Minibinder design against a Streptococcus orisratti glycosyltransferase

The target is the PssE/Cps14G family polysaccharide biosynthesis glycosyltransferase from Streptococcus orisratti.

Target sequence: MIFVVLGSQKQPFNRLLEALDKLIEEGVIQEEVFAQIGTSDYLPKYYPFEPFLDNTLFEEKMSSASIVITHGGTGSIVQAVKKNKKVIAVPRLKMYGEHVDDHQKQIVEAFDNLDYIVACHNIENLGKIYQALPEQIFKPFQSSNKKVLADIENYIDRL

Starting binder: SKKSKEIMELIKSEADYLTYSIEENYFESPNPNPDVEPEEAERVIRIAEKIKEKAKKLDEKELKKYIELIMKLFLLALDFLN

Co-folded model of the target and the binder:
Amino acid sequence: MIFVVLGSQKQPFNRLLEALDKLIEEGVIQEEVFAQIGTSDYLPKYYPFEPFLDNTLFEEKMSSASIVITHGGTGSIVQAVKKNKKVIAVPRLKMYGEHVDDHQKQIVEAFDNLDYIVACHNIENLGKIYQALPEQIFKPFQSSNKKVLADIENYIDRL
Amino acid sequence: SKKSKEIMELIKSEADYLTYSIEENYFESPNPNPDVEPEEAERVIRIAEKIKEKAKKLDEKELKKYIELIMKLFLLALDFLN
Repeated sequence: MIFVVLGSQKQPFNRLLEALDKLIEEGVIQEEVFAQIGTSDYLPKYYPFEPFLDNTLFEEKMSSASIVITHGGTGSIVQAVKKNKKVIAVPRLKMYGEHVDDHQKQIVEAFDNLDYIVACHNIENLGKIYQALPEQIFKPFQSSNKKVLADIENYIDRL
Repeated sequence: SKKSKEIMELIKSEADYLTYSIEENYFESPNPNPDVEPEEAERVIRIAEKIKEKAKKLDEKELKKYIELIMKLFLLALDFLN
């Protein structure tokens, strides 16, 4: 199952929802898809969705998912990475009215450089990225480690 | 540069978001995660503050590394929030 998470942003993210319908229609995506669409006004044609999920239903969908497709919000990405999901992140862009700025591009790039997610900077590549996921190696998330915190602090203190 | 300023603003906003999340969901929580000591949560906030301060003196290449450090810090700290 693919769980699609658009976050709590006030702006619609129709561009992602439309791309998913197209990929399902083309037969590229054949597995189940469920989407939390928030304030988005595009209504998916080929997959079930809800504007809002309570915590119980959200955790149920997150637990059932093998793949999470989300936007470039830190909170949404971290929730999926903590559960060791295969994550594709599509940054919201200012030019499409999806966000007030382009900061999500930098967030997505950072998580991708750390090997926790696959960045989808161009929506036209979503299908190819999805098809490559079985061969993608993701860095596993492991619970917090006091040594890792100390290493981060030591790195910062040397600069 | 204009790019460096944009990256610094992102670092500040994400570090502030992390600090706020820990304050709301750990220190002000009626049921904070019992496996997390207050000193560990305070350490994360302190590291986030150091990142903001040090970022003011960095060039664009180093600032991009600081975004990665903030994201690592988020991953480690979200155990505090559950």

All structures here are predicted, and every outcome is computed from those models rather than measured.

1. The swap is E14->F in binder helix 1, where the glutamate hydrogen-bonds to target T74. The variant scores far below the starting design, which remains the parent, the best design so far. The model cannot place the variant reliably on the target. Phenylalanine cannot accept that hydrogen bond, and its bulk may also fit poorly.

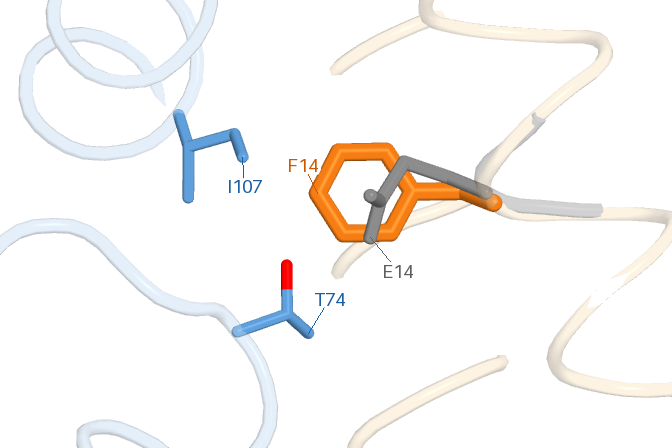
E14->F overlaid on the parent's pose near target T74 and I107, with the old side chain gray, the new one orange and target residues blue. Here and below, any dashes link polar atoms that lie close in one sampled model; only those that persist from model to model count as bonds in the text.

2. This step pairs R43->I in helix 2 with M71->L in helix 3. Binder R43 touches target A150 and forms a salt bridge with E153, while binder M71 lies against target T74, I107 and F111. Predicted affinity falls, and both swaps are dropped. L71 keeps the methionine's partners, but I43 only grazes target E153. The lost charge pair is a plausible cause, though the branched leucine could contribute.

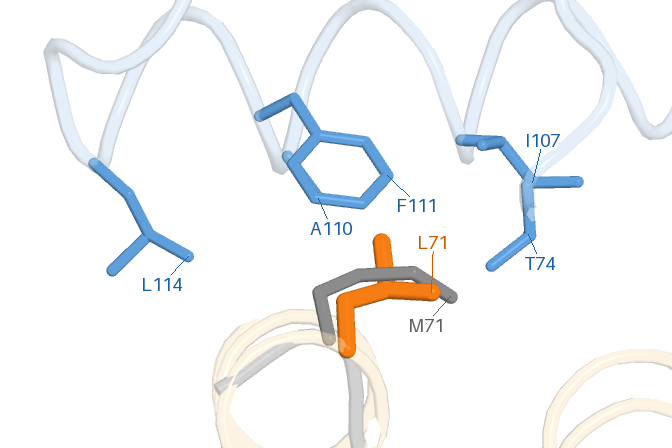
M71->L among target T74, I107 and F111.

3. E62->Q changes a helix 3 residue that has no consistent contact with the target. The variant ranks higher and becomes the parent. Q62 only brushes target L159, but binder K50 now touches target I156, and binder Y66 meets target Y155 and I156. Binder R43 and R46 lose contacts with target A150 and E153, respectively. Removing a negative charge may help the target's C-terminal end settle against the binder.

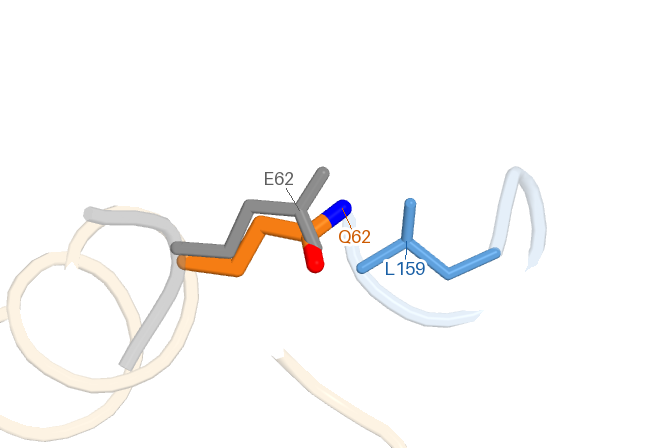
E62->Q near target L159.

4. L75->V and D79->F come together in helix 3. Binder L75 sits among target V78, V81, F111, Y116 and F141. Binder D79 pairs with target K82, touches S143 and hydrogen-bonds to the S144 backbone. Predicted affinity falls sharply, so the parent stays. No reliable binding arrangement emerges. Valine may underfill the hydrophobic pocket, and phenylalanine cannot make the aspartate's polar bonds; either or both could be responsible.

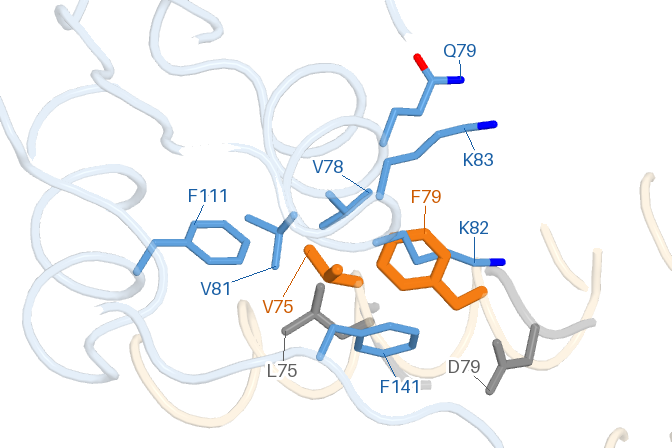
L75->V and D79->F overlaid on the parent's pose near target V78, V81, K82, F111 and F141.

5. I47->L alters a helix 2 residue resting on target L149 and E153. It scores level with the parent and is not kept. Leucine touches the same residues, and binder K54 gains a hydrogen bond to the target L159 backbone. The site apparently accepts either shape of aliphatic side chain.

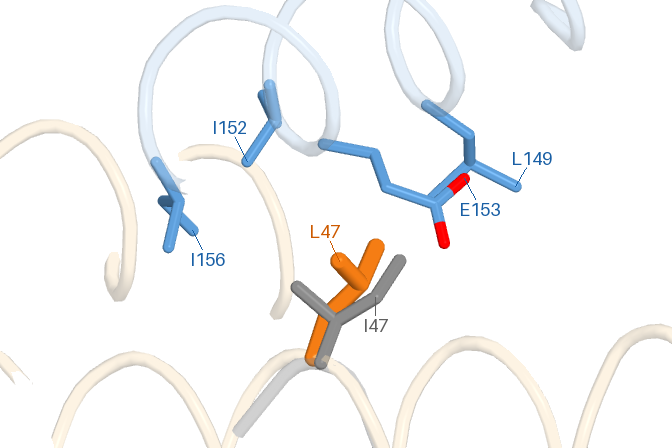
I47->L beside target L149 and E153.

6. The swap is L78->S in helix 3. The leucine touches target V78, Q79 and K82, and its backbone hydrogen-bonds to that lysine. Predicted affinity rises, and the serine is carried forward. It retains the packing and backbone bond with target K82 while leaving V78 and Q79, and binder I67 picks up target Q106. A small polar residue may suit this partly polar edge better than a bulky hydrophobic one.

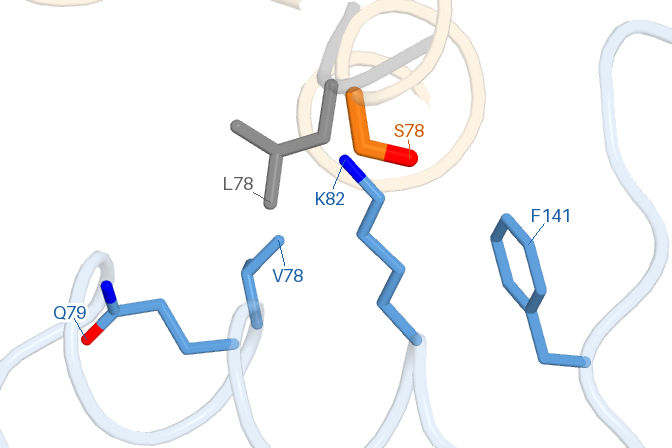
L78->S beside target V78, Q79 and K82.

7. E14->V is combined with I47->H. Binder E14 hydrogen-bonds to target T74, and binder I47 rests on target L149 and E153. The pair ranks much lower and is discarded. V14 makes no lasting contact, while H47 lies against target E153, I156 and D157, hydrogen-bonding to the last. Binder R43 and V44 lose target L149, binder K50 loses its salt bridge to target E153, and binder K72 comes near the like-charged target K139. The missing bond at position 14 echoes step 1, but the disturbed helix 2 contacts may matter as much.

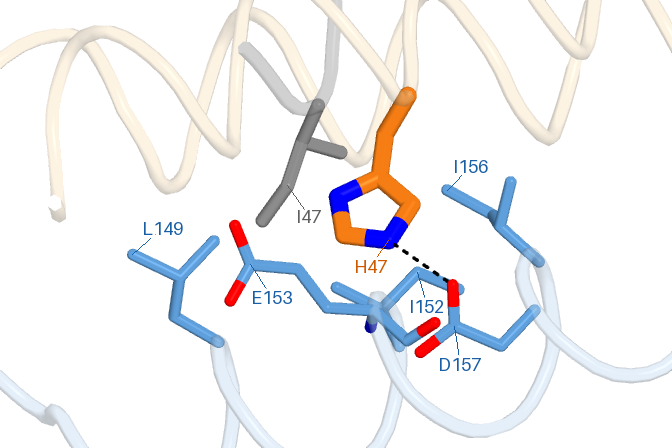
I47->H among target L149, E153, I156 and D157.

8. K54->H replaces a helix 2 lysine that touches target I156 and hydrogen-bonds to its backbone. Predicted affinity is essentially unchanged, and the parent stands. Histidine reproduces both interactions, which probably explains the tie. Nearby, binder L69 gains contact with target I156 as binder K50 and Y66 lose it.

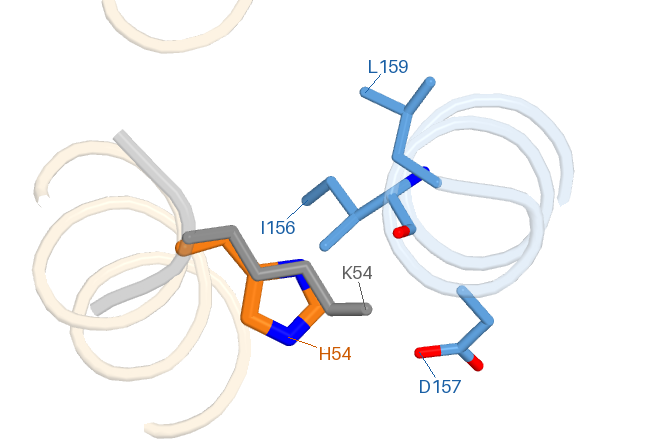
K54->H near target I156, D157 and L159.

9. In helix 3, I67->L changes a residue lying against target Q106 and A110. The variant ranks alongside the parent and is set aside. Leucine keeps the same partners, as might be expected from its similar size and hydrophobicity.

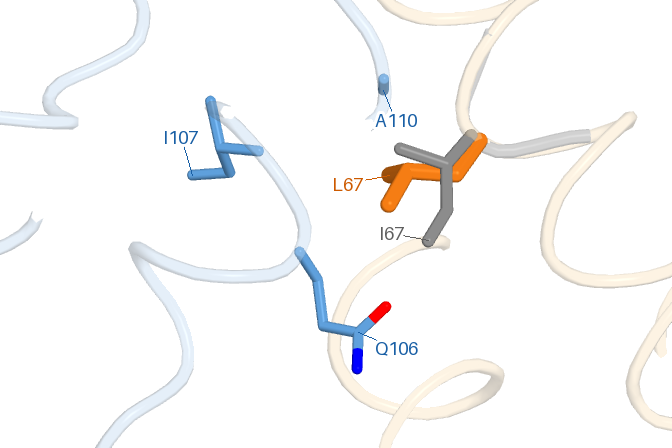
I67->L beside target Q106, I107 and A110.

10. K65->T shortens a helix 3 residue that only skims target Y155. The ranking holds steady, so the lysine stays. Threonine sits more fully against that tyrosine, while binder D79 loses its packing with target S143. These changes may offset each other, or both may be minor.

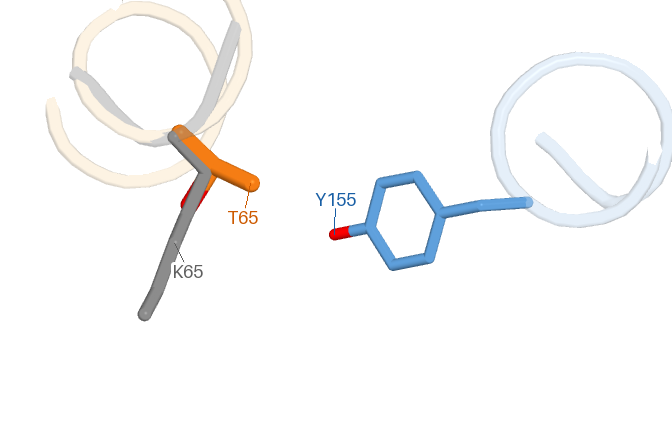
K65->T next to target Y155.

11. I67->T puts a polar side chain where isoleucine meets target Q106 and A110. It scores about the same as the parent, which is retained. Threonine keeps only target A110, and binder E6 gains a backbone hydrogen bond to target H103. Position 67 does not seem to need a fully hydrophobic residue.

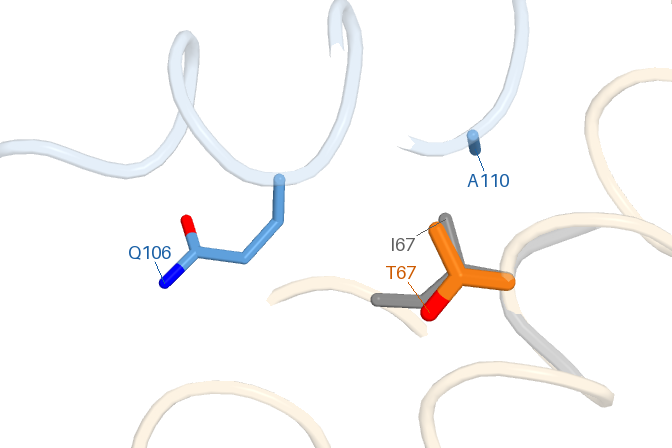
I67->T beside target Q106 and A110.

12. This step joins I11->V in helix 1 with K72->E in helix 3. Binder I11 has no regular target partner, while binder K72 lies against target L114 and I152. The variant scores above the parent, and both swaps are carried forward. V11 remains out of steady contact. E72 touches target L114 and Y116, hydrogen-bonds to Y116 and forms a salt bridge with K139. Binder D79 also gains contact with target F141 and a hydrogen bond to S143. Charge complementarity with target K139 is the likeliest explanation, although neither swap is tested alone.

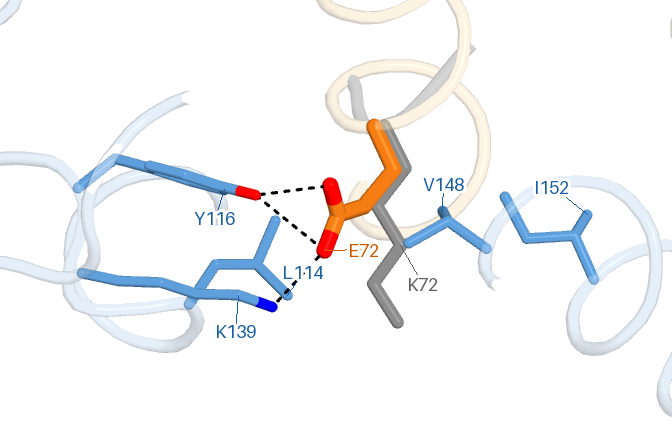
K72->E among target L114, Y116, K139 and I152.

13. I67->F introduces an aromatic ring where the isoleucine now touches just target A110. Predicted affinity falls steeply, and the swap is rejected. The ring reaches target Q106, I107 and A110, but among other shifts binder E72 loses target L114 and binder D79 loses target F141. Since leucine and threonine are tolerated here, the larger ring may push helix 3 out of its preferred seating.

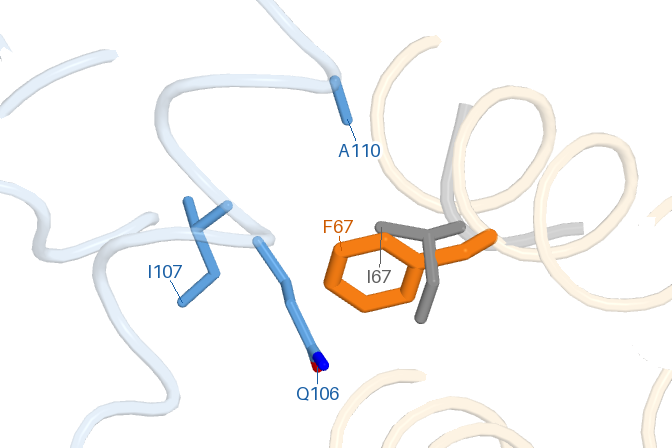
I67->F beside target Q106, I107 and A110.

14. L73->I and D79->E both alter helix 3. Binder L73 touches target I152. Binder D79 lies against target F141 and S143, hydrogen-bonding to S143 and the S144 backbone. The pair ranks lower, leaving the parent in place. I73 keeps its partner, and E79 keeps the hydrogen bonds but loses target F141. Helix 2 gains some contacts, while binder K65 and L69 lose target Y155. Altered length or branching may strain the fit, but the contacts do not single out a cause.

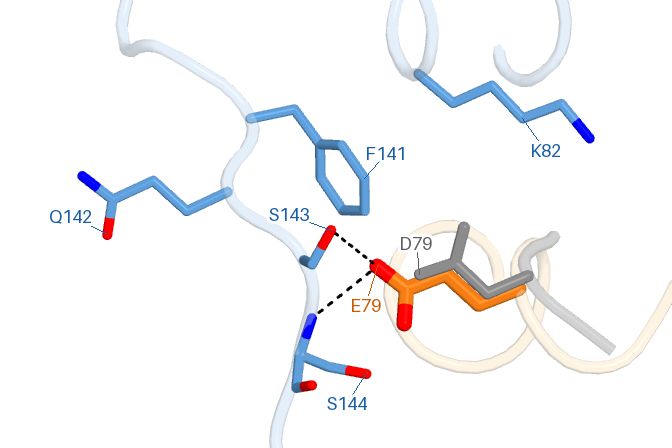
D79->E near target K82, F141, S143 and S144.

15. L69->G acts on a helix 3 residue nestled against target I152, Y155 and I156. The variant scores below the parent and is dropped. Glycine scarcely reaches target I152. Binder Y66 gains contacts with target I156, while binder K54 loses its packing there. Removing the side chain probably leaves a hydrophobic gap, and glycine may also loosen the helix.

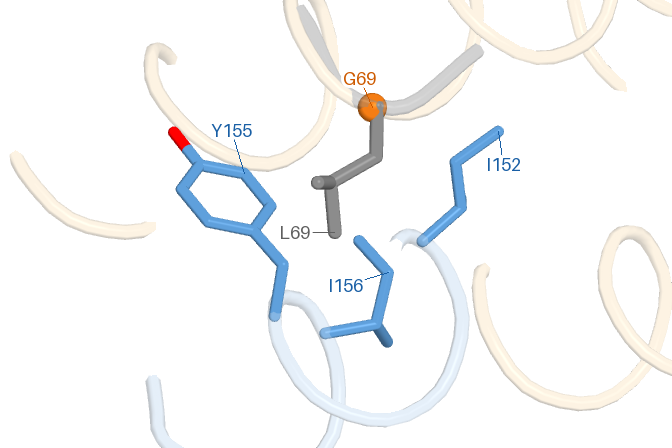
L69->G facing target I152, Y155 and I156.

16. The swap is K54->L, where the lysine touches target I156 and hydrogen-bonds to the backbones of I156 and L159. Predicted affinity hardly moves, and the parent is kept. Leucine preserves the packing without those bonds, and binder K50 loses its salt bridge to target E153. Together with step 8, this suggests that the lysine's charge and hydrogen bonds are dispensable at position 54.

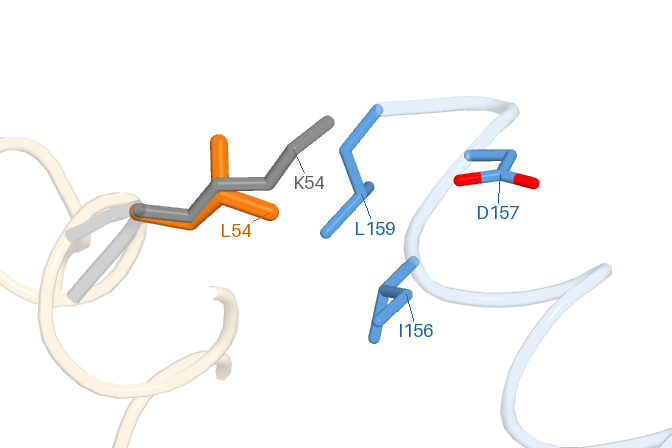
K54->L near target I156, D157 and L159.

17. S78->L restores the starting residue where serine touches target K82 and bonds to it through the binder backbone. The variant ranks lower, so serine stays. Leucine regains target V78 and still touches K82, but the backbone bond is absent and binder D79 loses target F141. As in step 6, the smaller residue is favored, perhaps because leucine crowds this end of the helix.

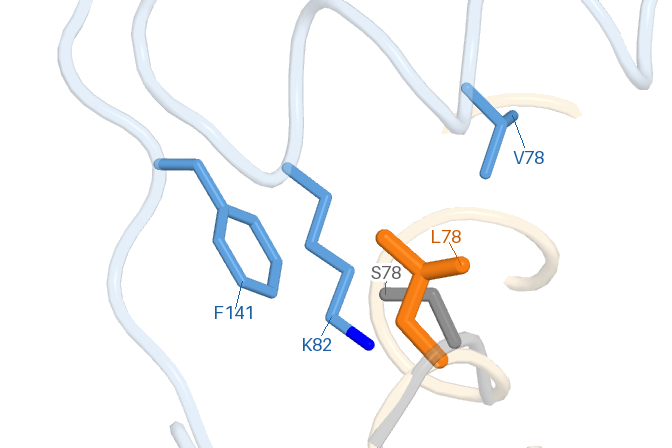
S78->L beside target V78, K82 and F141.

The best design overall comes from step 12. It carries I11->V, E62->Q, K72->E and L78->S, and its predicted affinity is far above that of the start.

Final binder: SKKSKEIMELVKSEADYLTYSIEENYFESPNPNPDVEPEEAERVIRIAEKIKEKAKKLDEKQLKKYIELIMELFLLASDFLN

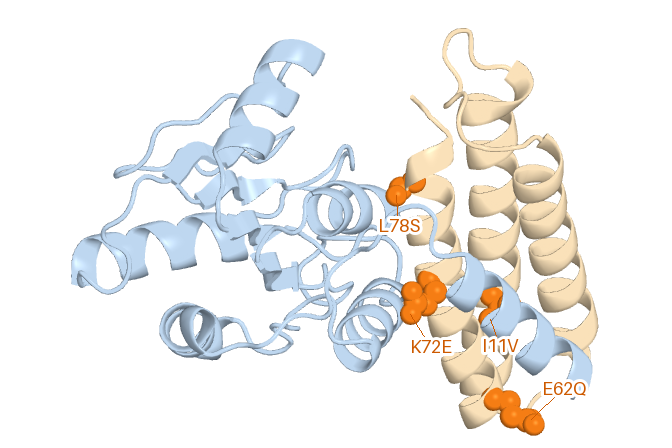
The final complex, with the target pale blue, the binder pale orange and side chains that differ from the start as orange spheres.

The predictions favor an interface built on binder helix 3. Its hydrophobic L69 covers target I152, Y155 and I156, while binder M71 and L75 fill the surface around target F111. Polar contacts flank this core: binder E14 with target T74, binder E72 with target Y116 and K139, and binder D79 with target S143 and S144. Helix 2 adds an aliphatic residue at 47 against target L149, and the basic R43 and K50 facing target E153 and D157. The evidence for binder positions 43, 71, 72, 75 and 79 comes only from paired swaps and is less certain.

The models also prefer neutral glutamine to glutamate at binder position 62 and small serine to leucine at 78, and they tolerate the alternatives tried at 54 and 65. They disfavor hydrophobic replacements at 14, glycine at 69 and phenylalanine at 67, where a medium or small side chain scores well above the ring despite touching less of the target.